The target was the PIN domain nuclease of a toxin-antitoxin system from Asticcacaulis taihuensis.

Target sequence: MSAILDASAILALLLKEPGSEMVATWLGEAAISSVNMAEVYSKCADRGLDPSDVKGLFAGLGVEVLSFSDRHAMVTGQLRAQTRSQGLSLGDRACLATGMVEKRRVITADRVWLTLGLDIEITSIR

Starting antibody Fv, with heavy (H:) and light (L:) chains each numbered sequentially: VH: QVQLQQPGSELVRPGASVKLSCKASGYSFTLLAFHWVKQRPGQGLEWIGNIRVWIEDTNYNEKFKRKATLTVDTSSNTAYMELSSLTSEDSAVYFCTVRLLAYWGQGTSVTVSS VL: DVVMTQTPLSLPVSLGDQASISCRSSQSLVEPDGENYLHWYLQKPGQSPKLLIYKASNLASGVPDRFSGSGSGTDFTLKISRVEAEDLGVYFCSQDFHEPHTFGGGTKLEIK

Computed backbone of the complex, before any changes:
């Protein structure tokens, strides 16, 4: 099965954090939204990493970056009511929406997503 | 929590069509994926297909692709399954289910009789 | 299509007995993450199926812990440690790893 990764899952791989081995099992058919890739770049910038170095590290993973379309945006907005009480960010909802639109499961480091009751498969790496 | 309401029974003639309804409440309709399942008396369960409301994408078991048509109506929060060219083999209980088949309607008993 | 084979077809028990139901799939149901996409349902007379166990071993909300699921790949087992009257009915396994989604033929748990 193919998967959509959230920013935390990709960061676990790039920075060799706990859960990286689980994320690695999905790399054959994994993708990430460009919105969540922007979060990855932002988090790496906070750590002083140059974007070209991050791009180089990411390129070695074989993960596809998916463009964020108007269809993704509409579903991101629709998720607001269902996810508001759990405090999911716009980026979190963008990841979930990408899984929903692309008909792919979502891989995350955040167990709260398991409680959302959504009509997609969600896997937590921790 | 999500609730699914289905009519209890439908009596139909051979060769006709019937449109079964599944009304959802207690959950955001556009975030649901509706699955339909057939159960004939004394037989197991058969998956017919699904429809994802947020993109209105349909996916059918090949066995039912020429029998069933799945639609949704967001204005009424209702999913529909139309069964065409009815025969006695279509006499069954038809369930709608959501949340990765965790929540089920009570089923509609379809009886095809002359 | 993935064929789901349940045994036994009928399982007569006395209340308080242990019960064990087997489900075998014609193809592997395991994902790269080690999860098995095999689910168990109970259908009581006149009712819709109710989810008992998802992904082989996880109890659904509100399901008593006398139910347990185990197995991997193609062979799966549902166990009831002490059968109660509310447990009587027909048990189905299902898979949603391969399309079309398929169900086992059912196991009727009934009083001796």
């Amino acid at each position: 099965m193919s998967a959509i990764l959230d920013a935390s899952a990709i960061l676990a791989l790039l920075l060799k954090e706990p859960g990286s081995e689980m994320v690695a099992t999905w790399l054959g058919e994994a993708a990430i939204s460009s919105v969540n890739m922007a979060e990855v770049y932002s988090k790496c910038a906070d750590r002083g990493l140059d974007p070209s170095d991050v791009k180089g590290l990411f390129a070695g993973l074989g993960v596809e970056v998916l463009s964020f379309s108007d269809r993704h945006a509409m579903v991101t907005g629709q998720l607001r009511a269902q996810t508001r009480s759990q405090g999911l960010s716009l980026g979190d909802r963008a990841c979930l929406a990408t899984g929903m639109v692309e008909k792919r499961r979502v891989i995350t480091a955040d167990r709260v997503w398991l409680t959302l009751g959504l009509d997609i498969e969600i896997t937590s790496i921790r | 929590q999500v609730q699914l309401q289905q009519p209890g029974s439908e009596l139909v003639r051979p060769g006709a069509s019937v449109k079964l309804s599944c009304k959802a409440s207690g959950y955001s309709f556009t975030l649901l994926a509706f699955h339909w399942v057939k159960q004939r008396p004394g037989q197991g369960l058969e998956w017919i297909g699904n429809i994802r409301v947020w993109i209105e994408d349909t996916n059918y078991n090949e066995k039912f692709k020429r029998k069933a048509t799945l639609t949704v109506d967001t204005s009424s929060n209702t999913a529909y399954m139309e069964l065409s060219s009815l025969t006695s083999e279509d006499s069954a209980v038809y369930f709608c289910t959501v949340r990765l088949l965790a929540y089920w309607g009570q089923g509609t008993s379809v009886t095809v009789s002359s | 299509d993935v064929v789901m084979t349940q045994t036994p077809l009928s399982l007569p028990v006395s209340l308080g007995d242990q019960a064990s139901i087997s489900c075998r799939s014609s193809q592997s149901l395991v994902e790269p993450d080690g999860e098995n996409y095999l689910h168990w349902y109970l259908q009581k007379p006149g009712q819709s199926p109710k989810l008992l166990i998802y992904k082989a071993s996880n109890l659904a909300s509100g399901v008593p812990d006398r139910f347990s699921g185990s197995g991997s790949g193609t062979d799966f087992t549902l166990k009831i440690s002490r059968v109660e009257a509310e447990d009587l009915g027909v048990y189905f396994c299902s898979q949603d790893f391969h399309e079309p989604h398929t169900f086992g033929g059912g196991t009727k748990l009934e009083i001796k």

Nothing was measured at the bench; all structures and effects on binding were computed.

## Trial 1: H:Arg52

The H: arginine 52 to tyrosine variant was predicted to be less able to bind the target. In CDR-H2, both side chains lay against target Lys103. Tyrosine removed a close pairing of positive charges, and H:Ile55 gained contact with target Val101, so the contacts did not explain the decline. The starting design remained the incumbent.

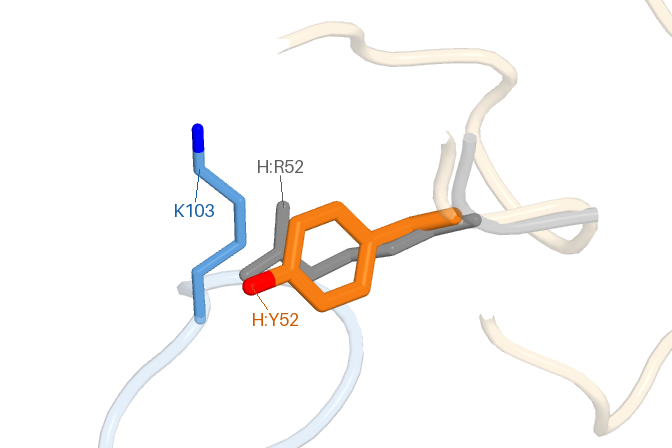
H: arginine 52 to tyrosine beside target Lys103, with the old side chain gray, the new one orange and the target blue. The close-ups each come from a single predicted structure, whose polar contacts are dashed; the text counts only contacts that most of the models share.

## Trial 2: H:Thr30

For predicted binding, H: threonine 30 to asparagine was neutral, and it was not kept. Both small polar residues only grazed target Gln78 from CDR-H1, which suggested that little depended on this exchange.

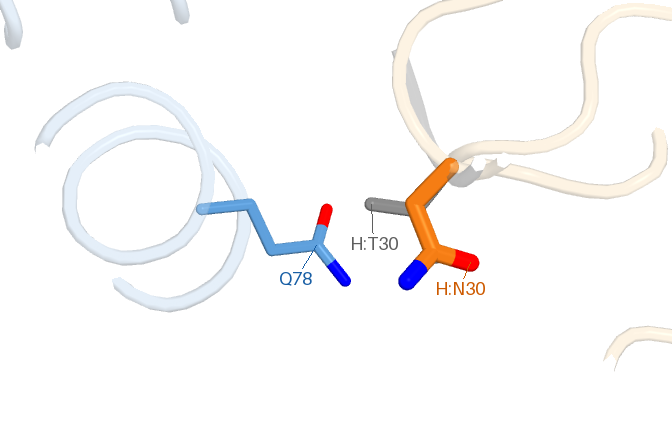
H: threonine 30 to asparagine beside target Gln78.

## Trial 3: H:Trp54

With H: tryptophan 54 to leucine introduced, predicted affinity fell sharply. The CDR-H2 tryptophan had rested against target Val75, Met100 and Asp119 and hydrogen-bonded to the Met100 backbone. The variant could not be placed reliably and was discarded. Leucine probably lacked the broad surface and side-chain hydrogen-bond donor that this site favored.

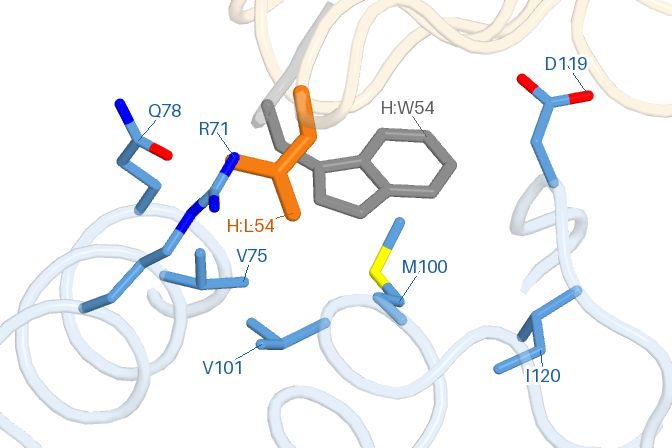
H: tryptophan 54 to leucine among target Val75, Met100 and Asp119.

## Trial 4: H:Val98

Following H: valine 98 to lysine, modelled binding was essentially unaltered, and the incumbent stood. The CDR-H3 valine had scarcely reached target Asp119, whereas lysine formed a salt bridge with it and hydrogen-bonded to the target Gly117 backbone. However, H:Arg99 lost its own bond to Gly117, and H:Leu100 its backbone bond to Asp119. The gains, including new bonds from CDR-H1, appeared to be offset by these losses.

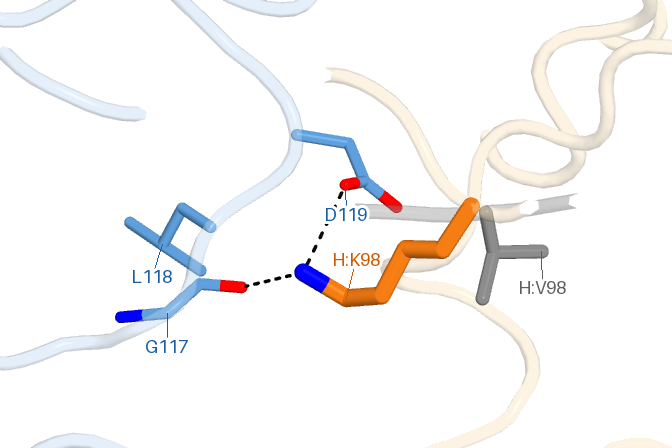
H: valine 98 to lysine near target Gly117, Leu118 and Asp119.

## Trial 5: H:Arg52 and L:Asp33

Combining H: arginine 52 to threonine with L: aspartate 33 to glutamate was predicted to leave the antibody far less able to bind. The arginine had contacted target Lys103, while the CDR-L1 aspartate had touched target Met22 and Trp26 and formed a salt bridge with Arg105. No dependable structure emerged, and the pair was rejected without either mutation being identifiable as the cause.

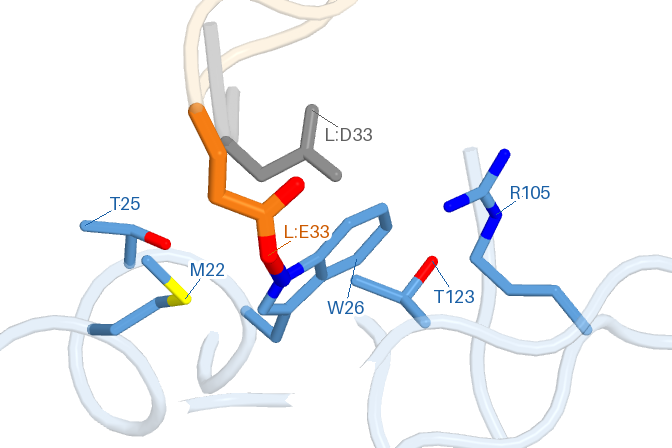
L: aspartate 33 to glutamate near target Met22, Trp26 and Arg105.

## Trial 6: H:Ile55

For computed binding, H: isoleucine 55 to valine was detrimental, and it was dropped. The CDR-H2 isoleucine had leaned on target Arg71 and Lys103, whereas valine met Val101 instead. The longer side chain may have better reached the aliphatic stems of those basic residues.

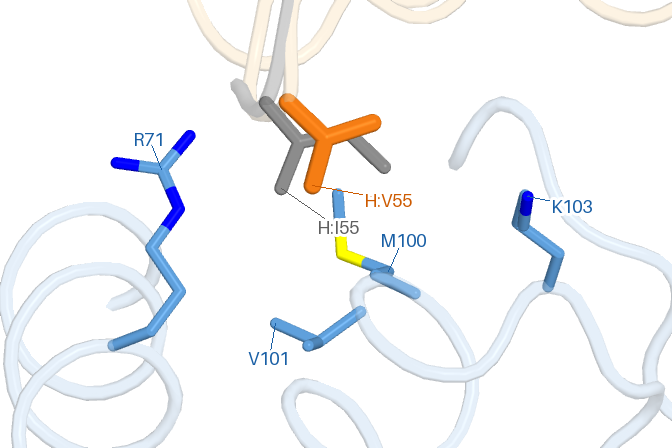
H: isoleucine 55 to valine among target Arg71, Val101 and Lys103.

## Trial 7: H:Asp57 and H:Leu100

With H: aspartate 57 to tyrosine and H: leucine 100 to tyrosine introduced, expected affinity fell steeply. The CDR-H2 aspartate had formed a salt bridge with target Lys103, and the CDR-H3 leucine had lain along target Asp119, Ile120 and Glu121. Lost charge pairing or crowding by a larger ring were plausible causes, but the binding geometry was too uncertain to tell. Neither mutation was kept.

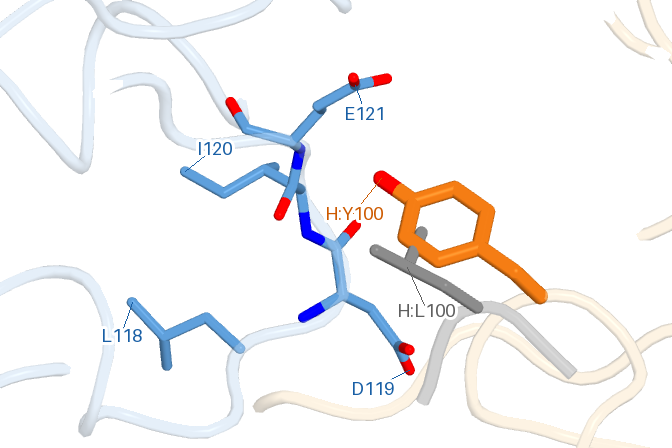
H: leucine 100 to tyrosine beside target Asp119, Ile120 and Glu121.

## Trial 8: H:Ala33 and L:Glu31

Following H: alanine 33 to leucine and L: glutamate 31 to leucine, predicted binding was enhanced, and this variant became the incumbent. In CDR-H1, H:Leu33 kept alanine's contact and backbone hydrogen bond with target Asp119. In CDR-L1, the glutamate had lain against target Met1 and Trp26, whereas L:Leu31 only brushed Trp26 and Arg105. Added bulk at the first site or removal of a charge near nonpolar residues at the second might have helped, but the effects were not separated.

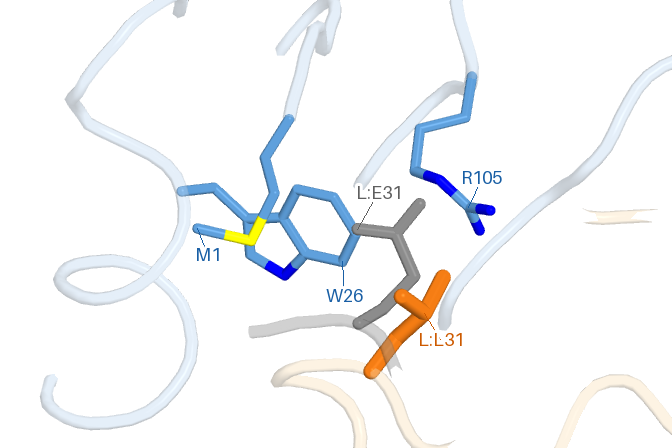
L: glutamate 31 to leucine near target Met1, Trp26 and Arg105.

## Trial 9: H:Leu32 and H:Trp54

The variant carrying H: leucine 32 to histidine and H: tryptophan 54 to isoleucine was predicted to bind less well and was set aside. The CDR-H1 histidine turned a marginal contact with target Asp119 into a hydrogen bond, but H:Leu33 lost its bond to that residue. Isoleucine touched target Met74 and Val75 without tryptophan's bond to the Met100 backbone. As in trial 3, the indole ring seemed hard to replace, although the histidine may have contributed.

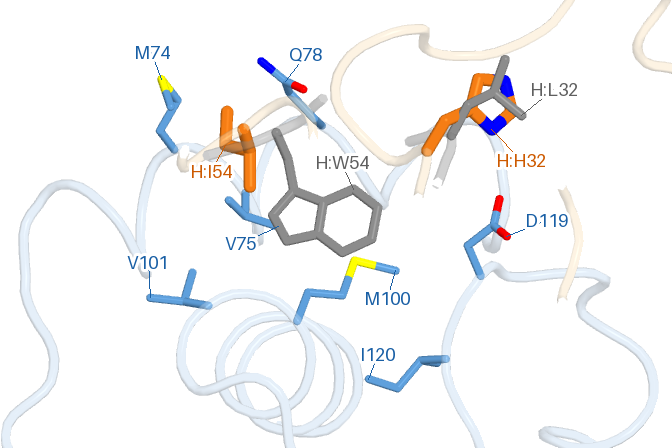
H: tryptophan 54 to isoleucine and H: leucine 32 to histidine with target Met74, Val75, Met100 and Asp119.

## Trial 10: L:Lys55

For modelled binding, L: lysine 55 to asparagine was detrimental, and the incumbent stood. The CDR-L2 lysine had formed a salt bridge with Glu121 on a target strand. The shorter, uncharged asparagine made no lasting contact, so the lost charge pair was the likely cause.

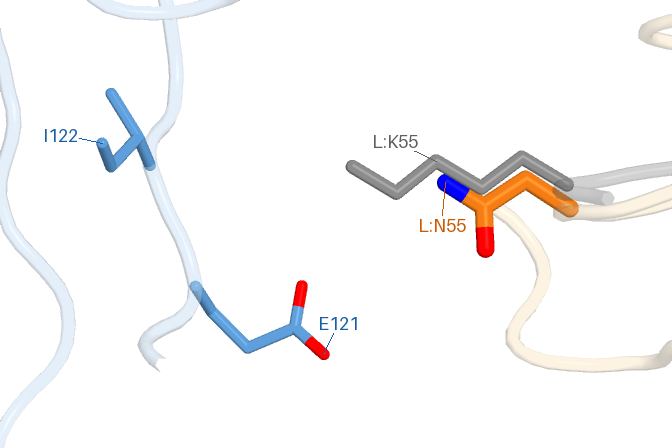
L: lysine 55 to asparagine near target Glu121 and Ile122.

## Trial 11: L:Tyr37

With L: tyrosine 37 to methionine introduced, predicted affinity rose, and the mutation was carried forward. This CDR-L1 position stayed against target Glu121 but gave up its hydrogen bond to Arg105. Elsewhere, H:Arg99 gained a salt bridge with target Asp119 and L:Leu31 settled onto target Trp26, while H:Leu100 and L:Asp33 lost hydrogen bonds. Flexible methionine may have eased the fit, though these mixed changes gave no clear explanation.

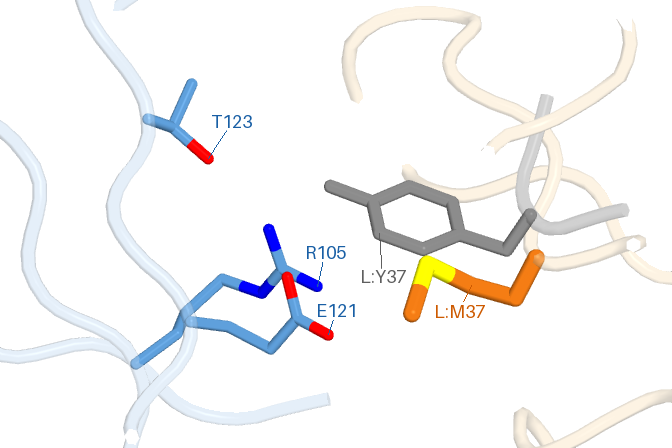
L: tyrosine 37 to methionine near target Arg105, Glu121 and Thr123.

## Trial 12: H:Tyr27 and L:Asp33

Following H: tyrosine 27 to glutamine and L: aspartate 33 to glycine, computed binding was enhanced, and both entered the incumbent. In CDR-H1, glutamine preserved the contact with target Gln82 and the bond to the Gly117 backbone. Glycine exchanged aspartate's contacts with target Met22 and Trp26 for a backbone hydrogen bond to Thr25, perhaps by letting CDR-L1 sit closer to that helix. H:Leu100 regained its bond to target Asp119, while H:Arg99 lost its salt bridge. Neither mutation could be credited alone.

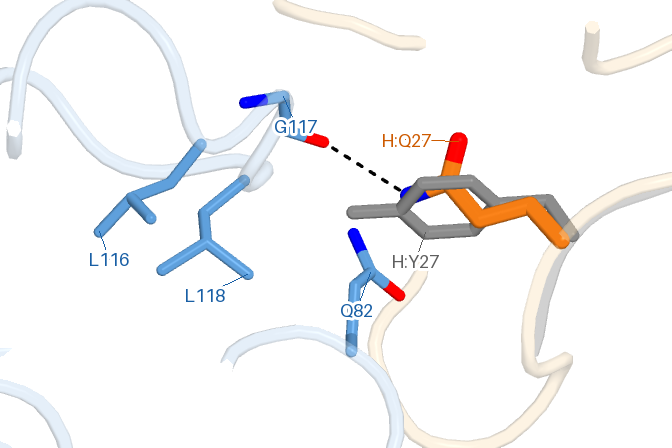
H: tyrosine 27 to glutamine near target Gln82 and Gly117.

## Trial 13: H:Arg52 and H:Ile55

The variant with H: arginine 52 to glutamine and H: isoleucine 55 to tryptophan was predicted to be much less able to bind and was rejected. Both positions lost contact with target Lys103, and the new tryptophan lay against target Arg71 and Met74. Neighboring H:Trp54 lost its bond to target Met100 and its contact with Asp119, suggesting that the pair had displaced CDR-H2.

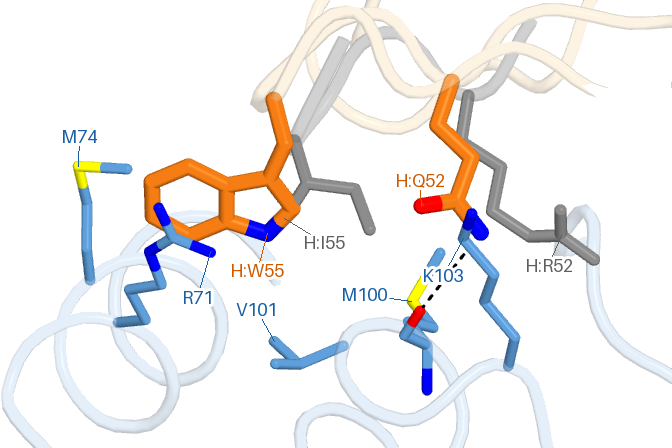
H: isoleucine 55 to tryptophan and H: arginine 52 to glutamine with target Arg71, Met74 and Lys103.

## Trial 14: H:Leu33 and H:Arg52

For predicted binding, H: leucine 33 to alanine together with H: arginine 52 to glutamate was detrimental, and neither was kept. The positions retained their respective contacts with target Asp119 and Lys103, but glutamate formed no salt bridge despite its complementary charge. H:Ile55 lost contact with Lys103, and H:Leu100 its bond to Asp119. Either the reversion to alanine or the charge reversal could have been responsible.

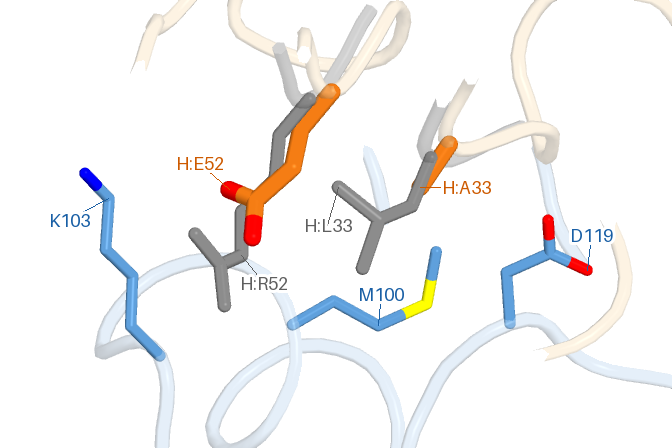
H: leucine 33 to alanine and H: arginine 52 to glutamate with target Met100, Lys103 and Asp119.

## Trial 15: H:Thr30 and H:Arg52

With H: threonine 30 to asparagine and H: arginine 52 to tyrosine introduced, expected affinity held roughly steady, and the incumbent stood. Like their predecessors, asparagine skimmed target Gln78 and tyrosine lay against target Lys103. L:Pro32 gained a backbone hydrogen bond to target Trp26. The cost of tyrosine in trial 1 thus appeared to depend on the surrounding sequence.

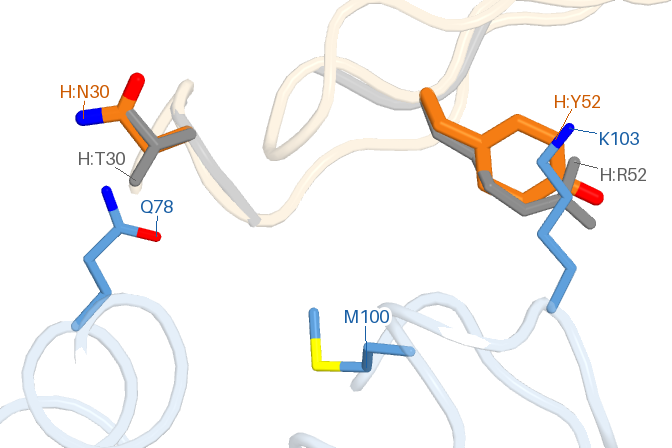
H: arginine 52 to tyrosine and H: threonine 30 to asparagine with target Gln78 and Lys103.

## Trial 16: H:Arg52 and L:Gly33

Following H: arginine 52 to lysine and L: glycine 33 to leucine, modelled binding was greatly reduced, and the pair was discarded. Arginine had contacted target Lys103, and glycine had bonded to target Thr25, but the variant yielded no trustworthy complex. Leucine may have crowded the target helix, although a cost from lysine could not be excluded.

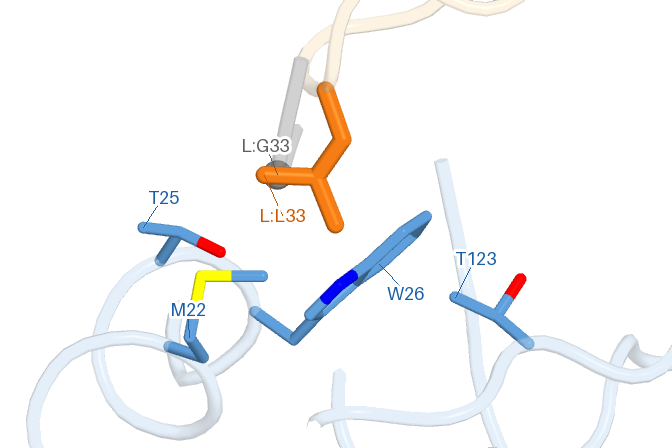
L: glycine 33 to leucine near target Met22, Thr25 and Trp26.

## Final design and target preferences

The best design came from trial 12 and was predicted to bind far better than the start, with a confidently modelled interface. Its new residues were H:Gln27, H:Leu33, L:Leu31, L:Gly33 and L:Met37.

Final sequence: VH: QVQLQQPGSELVRPGASVKLSCKASGQSFTLLLFHWVKQRPGQGLEWIGNIRVWIEDTNYNEKFKRKATLTVDTSSNTAYMELSSLTSEDSAVYFCTVRLLAYWGQGTSVTVSS VL: DVVMTQTPLSLPVSLGDQASISCRSSQSLVLPGGENMLHWYLQKPGQSPKLLIYKASNLASGVPDRFSGSGSGTDFTLKISRVEAEDLGVYFCSQDFHEPHTFGGGTKLEIK

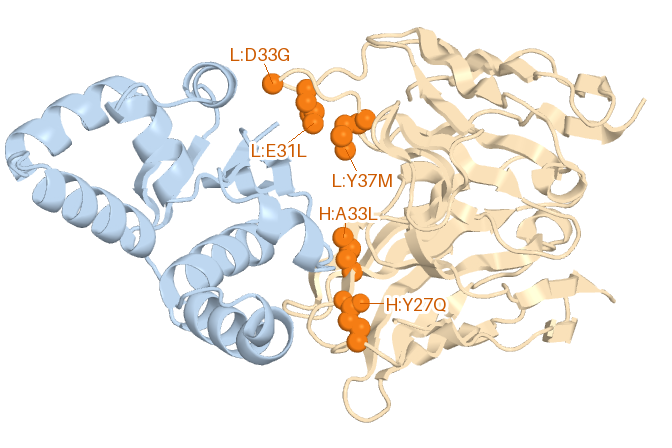
The final complex, with the target pale blue, the binder pale orange and side chains that differ from the start as orange spheres.

The predictions favored tryptophan at H:54, against target Val75 and Met100, isoleucine over valine at H:55, against target Arg71 and Lys103, and lysine at L:55, paired with target Glu121. Beside that glutamate, methionine was preferred to tyrosine at L:37. The target loop containing Gly117 and Asp119 was held by hydrogen bonds from H:Gln27, H:Leu33, H:Arg99 and H:Leu100. Leucines at H:33 and L:31 were favored as a pair, as were glutamine at H:27 and glycine at L:33.

The predictions argued against aliphatic residues at H:54 and against giving up the L:Lys55 salt bridge. On the weaker evidence of paired mutations, they also disfavored glutamate or leucine at L:33, tryptophan at H:55, and tyrosines in place of H:Asp57 and H:Leu100. No variant replacing H:Arg52 improved predicted binding, even though that arginine lay beside the positive charge of target Lys103.